Researcher: A tyrosine stands out on the target, a DUF2989 domain-containing protein from Photobacterium, where the binder's third helix leans against its ring. The binder is a 94-residue minibinder.

Target sequence: MTALLLLPLLISGCFDRYRTTDSLCNDNPQLCQPLNLNDGQCRIQRTNLIWQRYDTLQSPTDQQKFKELKATQEYQFCLEYAARIEPTELKQRKTKRIQALHHSYDAIDRLTQELQSSQDPHIIFYRWTQGDQTAKQQFLALEGNTKLEHPELQLALASYYIDKNKTKTLNLLHHGLSLYKANDDININILHTLATLYYQQKKHRSRVCVG

Starting binder: MSKRLEKFDAPFLELFQEMFSELIEELRELLEEYLDAGYSWEEFKQAMIEAFAKKFAKYYKRAQFTSEQVEVIFLEFFDLVDLFEKEFKRRKRQ

Predicted structure:
């Protein structure tokens, strides 16, 4: 029966994904042991990071590494906040948090190095936001390329042009809005930038009409 | 009805009216709250912009407005801001 043979193959494919974080960590201790597993604080960020580290392990693309970089930064931020509010009397808990922070900094450095040569425009833009002037030139060279057909990348271009060419900035922002799908969350910064430009446009028209 | 709106079809005008009716009610409530709390005009204006941005995002998910429709919505919002500025400053003098 051909259908019965396909059912076991489909079920076998599903075995590549773990159902729980505990089972994932048991089979892949290297993903979990560097993190502070018993810390009730930062549990959400830690869990998100563990699963992303697994996804990156399975498919180490630039996109997966970039998602891991961001998840690591979110976990590291949470750990730093928790360290600020932690009493000093819990030495063993403090030591494990510091170890997780150290691992997070090392992971961020490693992933940043691995992504240094990436051609993904989201990663190039990220590097620009971190002060990389080479990344700035790389990103601006992509203007007009279909690779920039994403709302966040149109907003990035708009942010560069806002004090240089208002018409171009408006076109970029409208195009960025048009790229959202019905269920997407719209980046509020596109709307704030539009508000700024249209307020200026309205103010200019009012001054002309007062003549 | 604003002259800007005369060029648009009935489906857009219905969404525009729905969105702005909801927005105006929210802004009226914010006006009372901000006047009672003693906030400045600039603080209230910023709150109006935030309320507008959230309301616009909700309706954009439904309608996927064209760039011409988006422009009109933003320009009409700033006309509304002008009206609320006059009312805020009038109420502050009382």
């Amino acid at each position: 029966m051909t259908a019965l043979l396909l059912l076991p193959l489909l079920i076998s494919g599903c075995f590549d994904r773990y159902r729980t974080t505990d089972s994932l960590c048991n089979d892949n201790p290297q993903l979990c042991q560097p993190l502070n597993l018993n810390d009730g604080q930062c549990r959400i960020q830690r869990t998100n990071l563990i699963w992303q580290r697994y996804d990156t392990l399975q498919s180490p693309t630039d996109q997966q590494k970039f998602k891991e970089l961001k998840a690591t930064q979110e976990y590291q931020f949470c750990l730093e906040y928790a360290a600020r509010i932690e009493p000093t009397e819990l030495k063993q808990r403090k030591t494990k948090r510091i170890q997780a922070l150290h691992h997070s900094y090392d992971a961020i450095d490693r992933l940043t190095q691995e992504l240094q040569s990436s051609q993904d425009p989201h990663i190039i833009f990220y590097r620009w936001t971190q002060g990389d002037q080479t990344a700035k030139q790389q990103f601006l060279a992509l203007e007009g390329n279909t690779k920039l057909e994403h709302p966040e990348l149109q907003l990035a271009l708009a942010s560069y042009y806002i004090d240089k060419n208002k018409t171009k900035t408006l076109n970029l922002l409208h195009h960025g809005l048009s790229l959202y799908k019905a269920n997407d969350d719209i980046n509020i910064n596109i709307l704030h930038t539009l508000a700024t430009l249209y307020y200026q446009q309205k103010k200019h028209r009012s001054r002309v009409c007062v003549g | 009805m604003s002259k800007r709106l005369e060029k648009f079809d009935a489906p857009f005008l219905e969404l525009f009216q729905e969105m702005f009716s909801e927005l105006i009610e929210e802004l009226r409530e914010l006006l009372e709250e901000y006047l009672d709390a003693g906030y400045s005009w600039e603080e209230f204006k910023q709150a109006m912009i935030e309320a507008f941005a959230k309301k616009f995002a909700k309706y954009y998910k439904r309608a996927q407005f064209t760039s011409e429709q988006v422009e009109v919505i933003f320009l009409e919002f700033f006309d509304l801001v002008d009206l609320f500025e006059k009312e805020f400053k009038r109420r502050k003098r009382q």

How does the binder meet this site?

Modeller: That tyrosine is the target's Y198. Binder helices 2 and 3 cover it and a hydrophobic patch including L177, I188, L191 and A195, bordered by the target's polar H192, Q201 and K202. All structures and outcomes here are computed, not measured.

Researcher: Does D79Y, in binder helix 3, favour or disfavour binding?

Modeller: It is predicted to disfavour binding strongly against the starting design, our running best. D79 forms a salt bridge with the target's K202, whereas the tyrosine variant has no reliable docking position. Losing the negative charge is a likely cause.

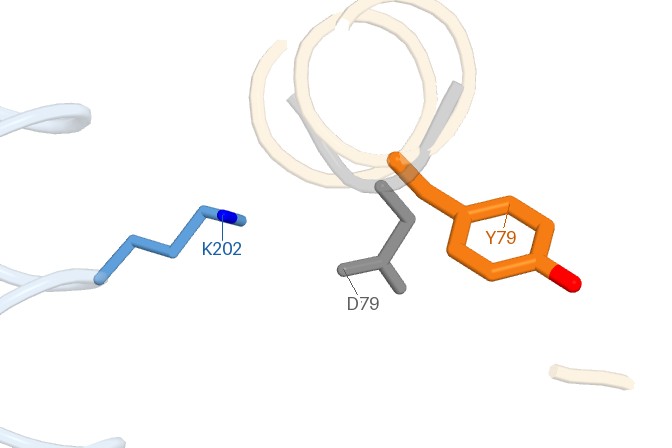
D79Y near the target's K202, with the old side chain in gray, the new one in orange and target residues in blue. Dashes in these pictures mark polar contacts in a single prediction; the text follows the consensus of the predictions, so the two can differ.

Researcher: What verdict would you give A57M, in helix 2?

Modeller: Neutral; predicted binding is about flat, so alanine stays. A57 only grazes the target's I186 and L191, and methionine packs against both. However, the binder's E50 and Y60 lose their hydrogen bonds to the target, which may cancel the gain.

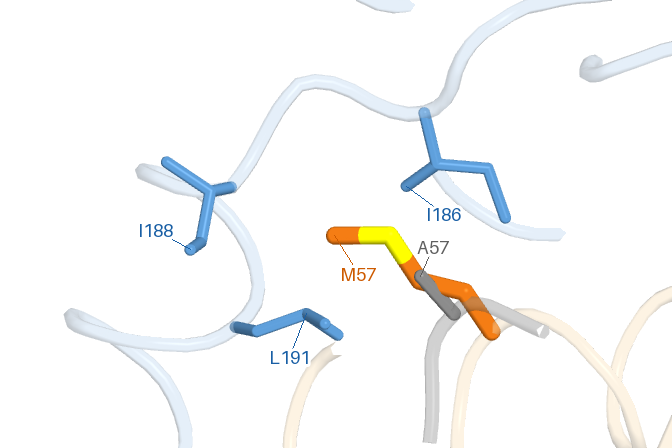
A57M beside the target's I186, I188 and L191.

Researcher: Would E71G, in helix 3, disrupt binding?

Modeller: Yes, modelled binding weakens. E71 lies against the target's Y198 and hydrogen-bonds to Q201, while glycine hardly reaches the target. Removing that side chain probably costs both packing and polar contact, and glycine also tends to destabilise helices.

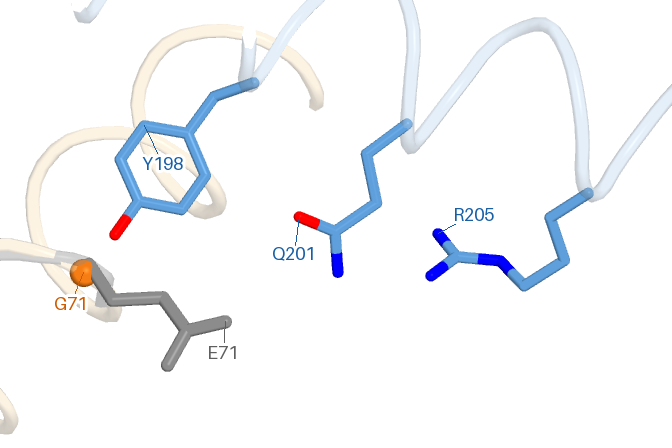
E71G with the target's Y198, Q201 and R205.

Researcher: Is F56Y, in helix 2, a help or a hindrance?

Modeller: A large hindrance, by prediction. F56 rests on the target's L177 and L191, and with tyrosine the complex cannot be placed with confidence. The added hydroxyl may be hard to accommodate against these leucines, whose side chains offer no hydrogen-bond partner.

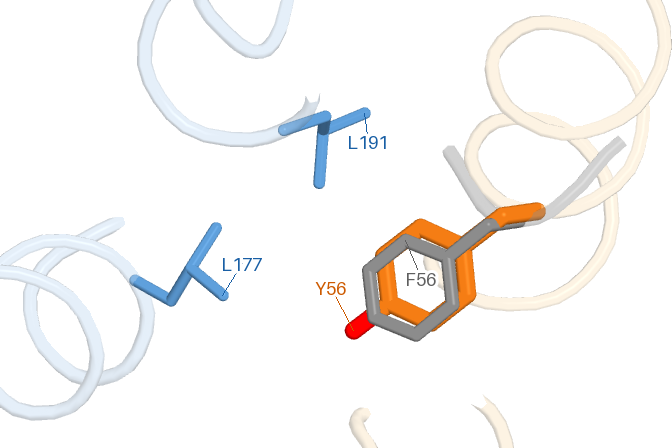
F56Y next to the target's L177 and L191.

Researcher: How would you judge F74M, in helix 3?

Modeller: Very unfavourable; expected binding falls sharply. F74 spans the target's L191, L194, A195 and Y198. Methionine keeps the others but loses L191, and the binder's E50 and L75 lose contacts too. A flexible chain seems a poor substitute for the broad, rigid ring.

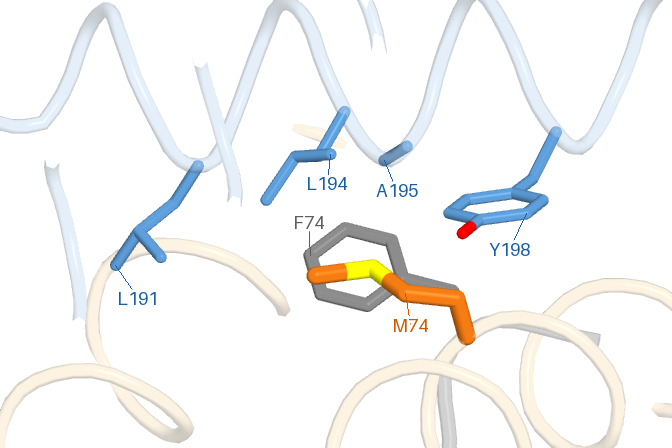
F74M among the target's L191, L194, A195 and Y198.

Researcher: Would D79E upset binding?

Modeller: No, predicted binding looks undisturbed, and the running best keeps D79. The longer glutamate preserves the salt bridge with the target's K202 and adds some packing against it. Charge appears to matter more here than exact length.

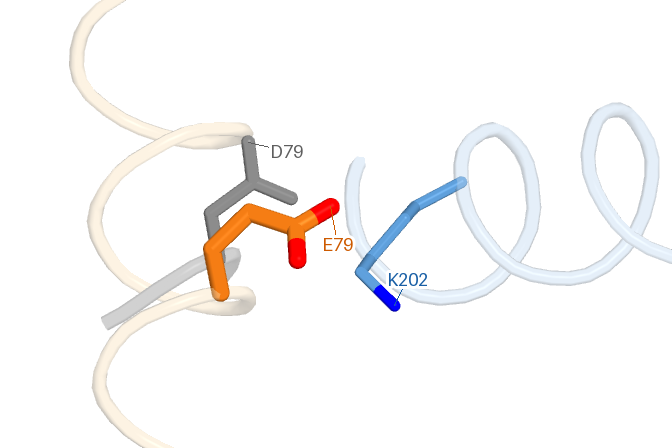
D79E facing the target's K202.

Researcher: Does E50Y, in helix 2, favour binding?

Modeller: It heavily disfavours binding in the prediction. E50 hydrogen-bonds to the target's H192, while tyrosine merely lies against that histidine. I infer that a bulky ring cannot replace the carboxylate's polar pairing.

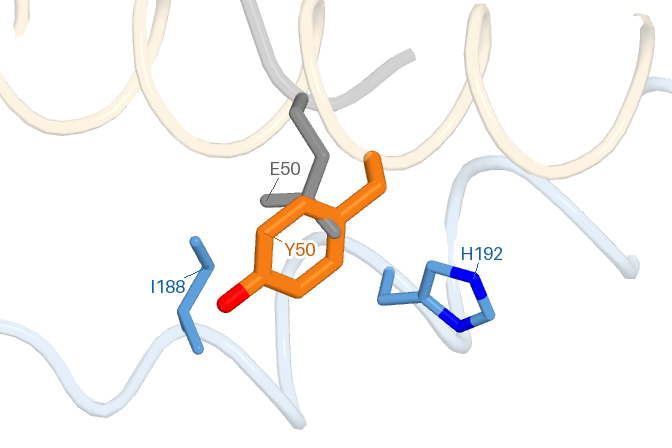
E50Y near the target's I188 and H192.

Researcher: What is your verdict on F74I?

Modeller: Unfavourable; computed binding goes down. Like methionine, isoleucine keeps the target's L194, A195 and Y198 but misses L191, and the binder's E50 again loses its bond to H192. Hydrophobicity alone seems insufficient without the ring's shape and reach.

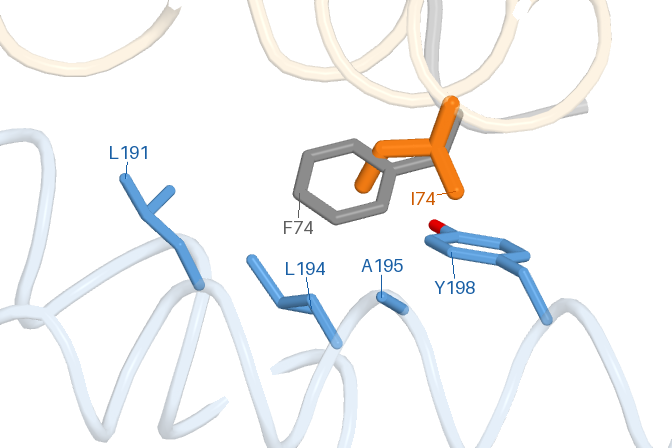
F74I with the target's L191, L194, A195 and Y198.

Researcher: Would E71I disrupt binding?

Modeller: Yes, the predicted disruption is severe. Isoleucine still touches the target's Y198, but cannot hydrogen-bond to Q201, and the binder's L75 slips off Y198. Glycine also gives up that bond at less cost, so the branched shape may be an additional problem.

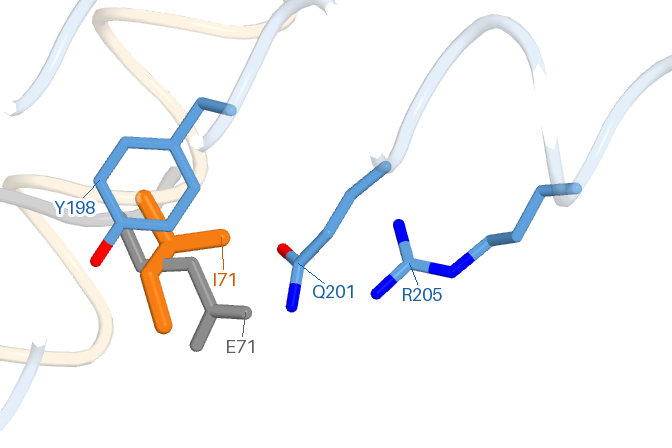
E71I beside the target's Y198, Q201 and R205.

Researcher: Which way does A53G, in helix 2, move binding?

Modeller: It is expected to disfavour binding. The methyl group of A53 nestles against the target's I188 and L191, which glycine only brushes. The binder's E50, Y60 and K61 also lose polar links, despite new contacts elsewhere. That small methyl may help seat the helix.

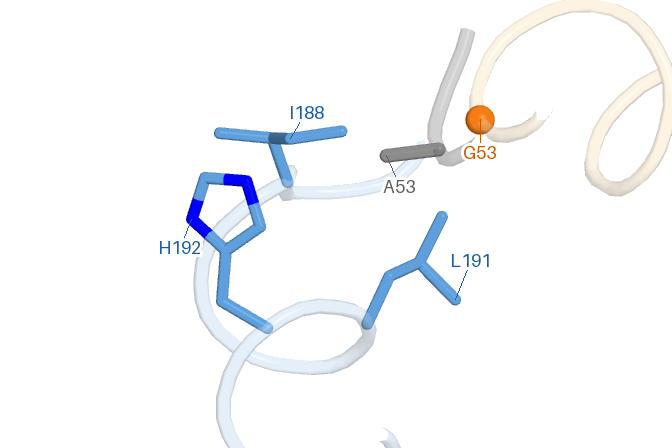
A53G near the target's I188, L191 and H192.

Researcher: What verdict does A57R get?

Modeller: Strongly unfavourable; modelled binding drops a long way. Alanine sits just at the edge of the target's I186 and L191, and arginine yields no trustworthy arrangement of the complex. A long, charged side chain plausibly suits this hydrophobic spot badly.

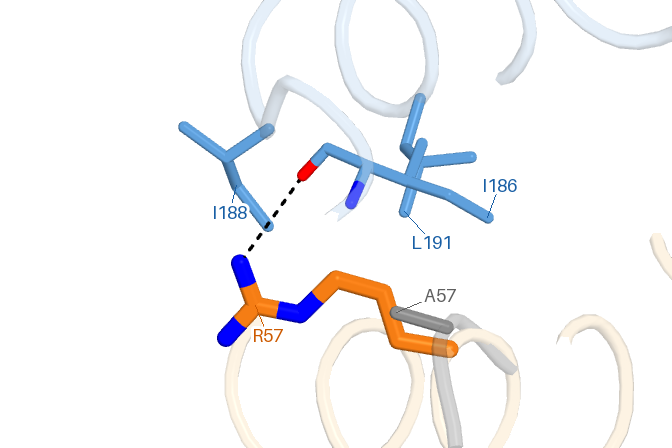
A57R with the target's I186, I188 and L191.

Researcher: Would A57L interfere with binding?

Modeller: Yes, binding is predicted to weaken. Leucine presses on the target's I186 and L191 more than alanine does, but the binder's A53 leaves L191 and E50 loses H192. Methionine suffers similar losses yet breaks even, so contacts alone don't explain the difference; its flexibility may help.

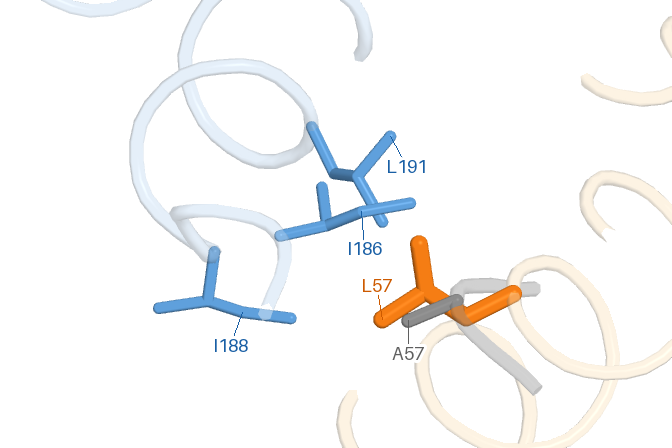
A57L against the target's I186, I188 and L191.

Researcher: Does L75D, in helix 3, favour or disfavour binding?

Modeller: The prediction disfavours it by a wide margin. L75 packs against the target's Y198, and the aspartate variant has no dependable bound position. A short, charged group is probably a poor cover for an aromatic ring, even with the target's K202 nearby.

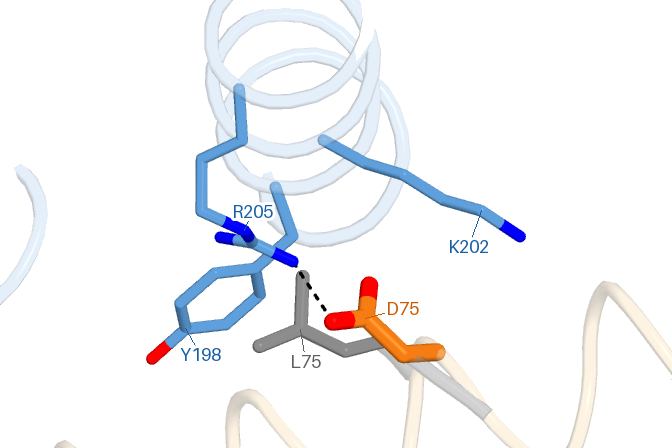
L75D near the target's Y198, K202 and R205.

Researcher: And your verdict on S67Q, also in helix 3?

Modeller: Neutral; expected binding hardly moves, so serine stays. Both side chains touch the target's H174. Elsewhere, the binder's K45 gains a hydrogen bond to Y199 and F78 reaches Y198, without clear benefit. This position seems to have room for a longer polar residue.

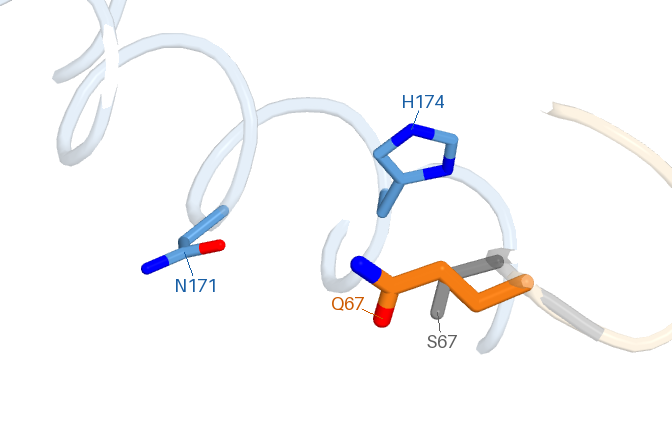
S67Q beside the target's N171 and H174.

Researcher: Would D79R disrupt binding?

Modeller: Yes, predicted binding is badly disrupted. The salt bridge to the target's K202 disappears, and arginine finds no lasting contact. The binder's R4 also comes close to the target's similarly charged R205. Together with the tyrosine and glutamate steps, this suggests that position 79 needs an acid.

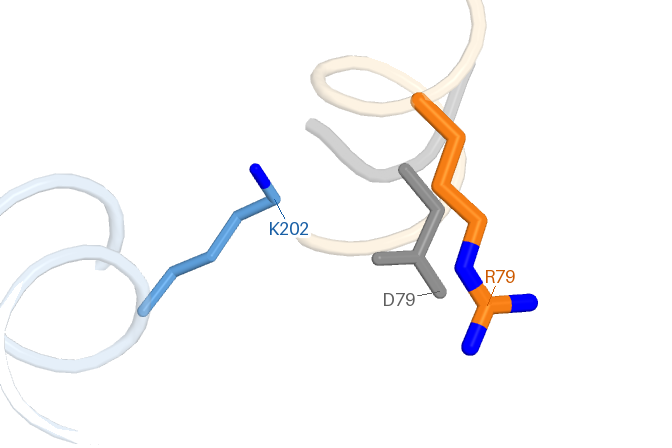
D79R near the target's K202.

Researcher: Does E50D favour or disfavour binding?

Modeller: It is predicted to favour binding, and becomes the running best. Aspartate hydrogen-bonds to the target's H192 just as glutamate does, so the contacts don't explain the gain. A shorter side chain may hold the same bond with less freedom to lose.

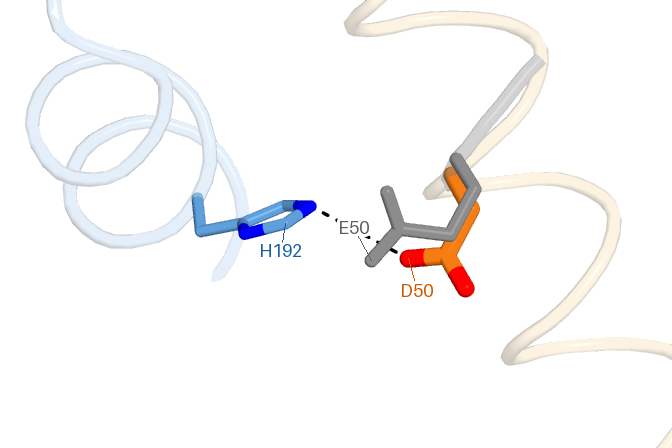
E50D facing the target's H192.

Researcher: What verdict would you give F74Y, on top of E50D?

Modeller: Favourable; computed binding goes up, and this substitution is carried forward too. Tyrosine keeps the packing on the target's L194, A195 and Y198, and exchanges packing on L191 for a hydrogen bond to its backbone. The binder's L75 loses touch with Y198. Unlike methionine or isoleucine, tyrosine retains the ring and a link to L191, which probably explains its advantage.

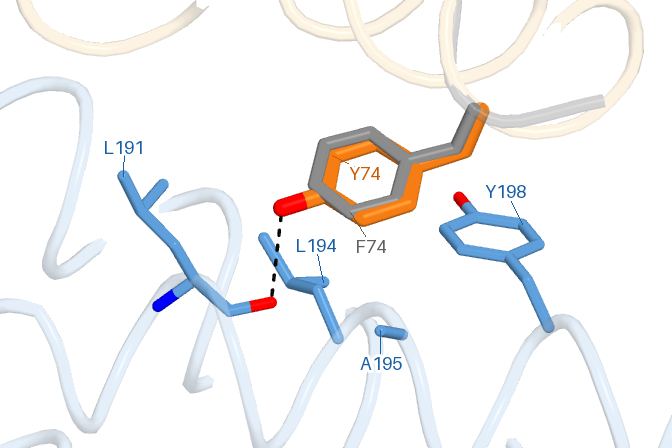
F74Y among the target's L191, L194, A195 and Y198.

Researcher: Which design comes out best overall?

Modeller: The one with E50D and F74Y, which has a confidently modelled interface and better predicted binding than the start.

Final binder: MSKRLEKFDAPFLELFQEMFSELIEELRELLEEYLDAGYSWEEFKQAMIDAFAKKFAKYYKRAQFTSEQVEVIYLEFFDLVDLFEKEFKRRKRQ

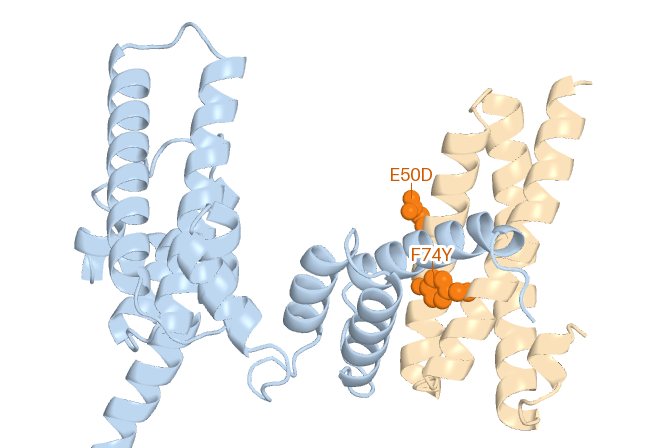
The final complex, with the target in pale blue, the binder in pale orange and the side chains that differ from the start as orange spheres.

Researcher: What does this target want from a binder?

Modeller: The predictions favour a hydrophobic core with well-matched polar partners. In binder helix 2, that means A53 against the target's I188 and L191, F56 against L177 and L191, and alanine or flexible methionine at 57. In helix 3, position 74 wants an aromatic ring, preferably tyrosine, whose hydroxyl can reach the target's backbone. The binder's Y60, V70 and F78 also pack at the interface, though they go untested.

Around that core, the predictions favour aspartate at binder position 50 for the target's H192, and either acid at 79 for K202, which the binder's D82 also pairs with. E71 and L75 are worth keeping, although the final model lacks E71's bond to Q201 and L75's contact with Y198. Position 67 accepts serine or glutamine.

The changes predicted to hurt, and so to avoid, are glycine at 53 or 71, isoleucine at 71, tyrosine at 50 or 56, leucine or arginine at 57, methionine or isoleucine at 74, aspartate at 75, and loss of the negative charge at 79.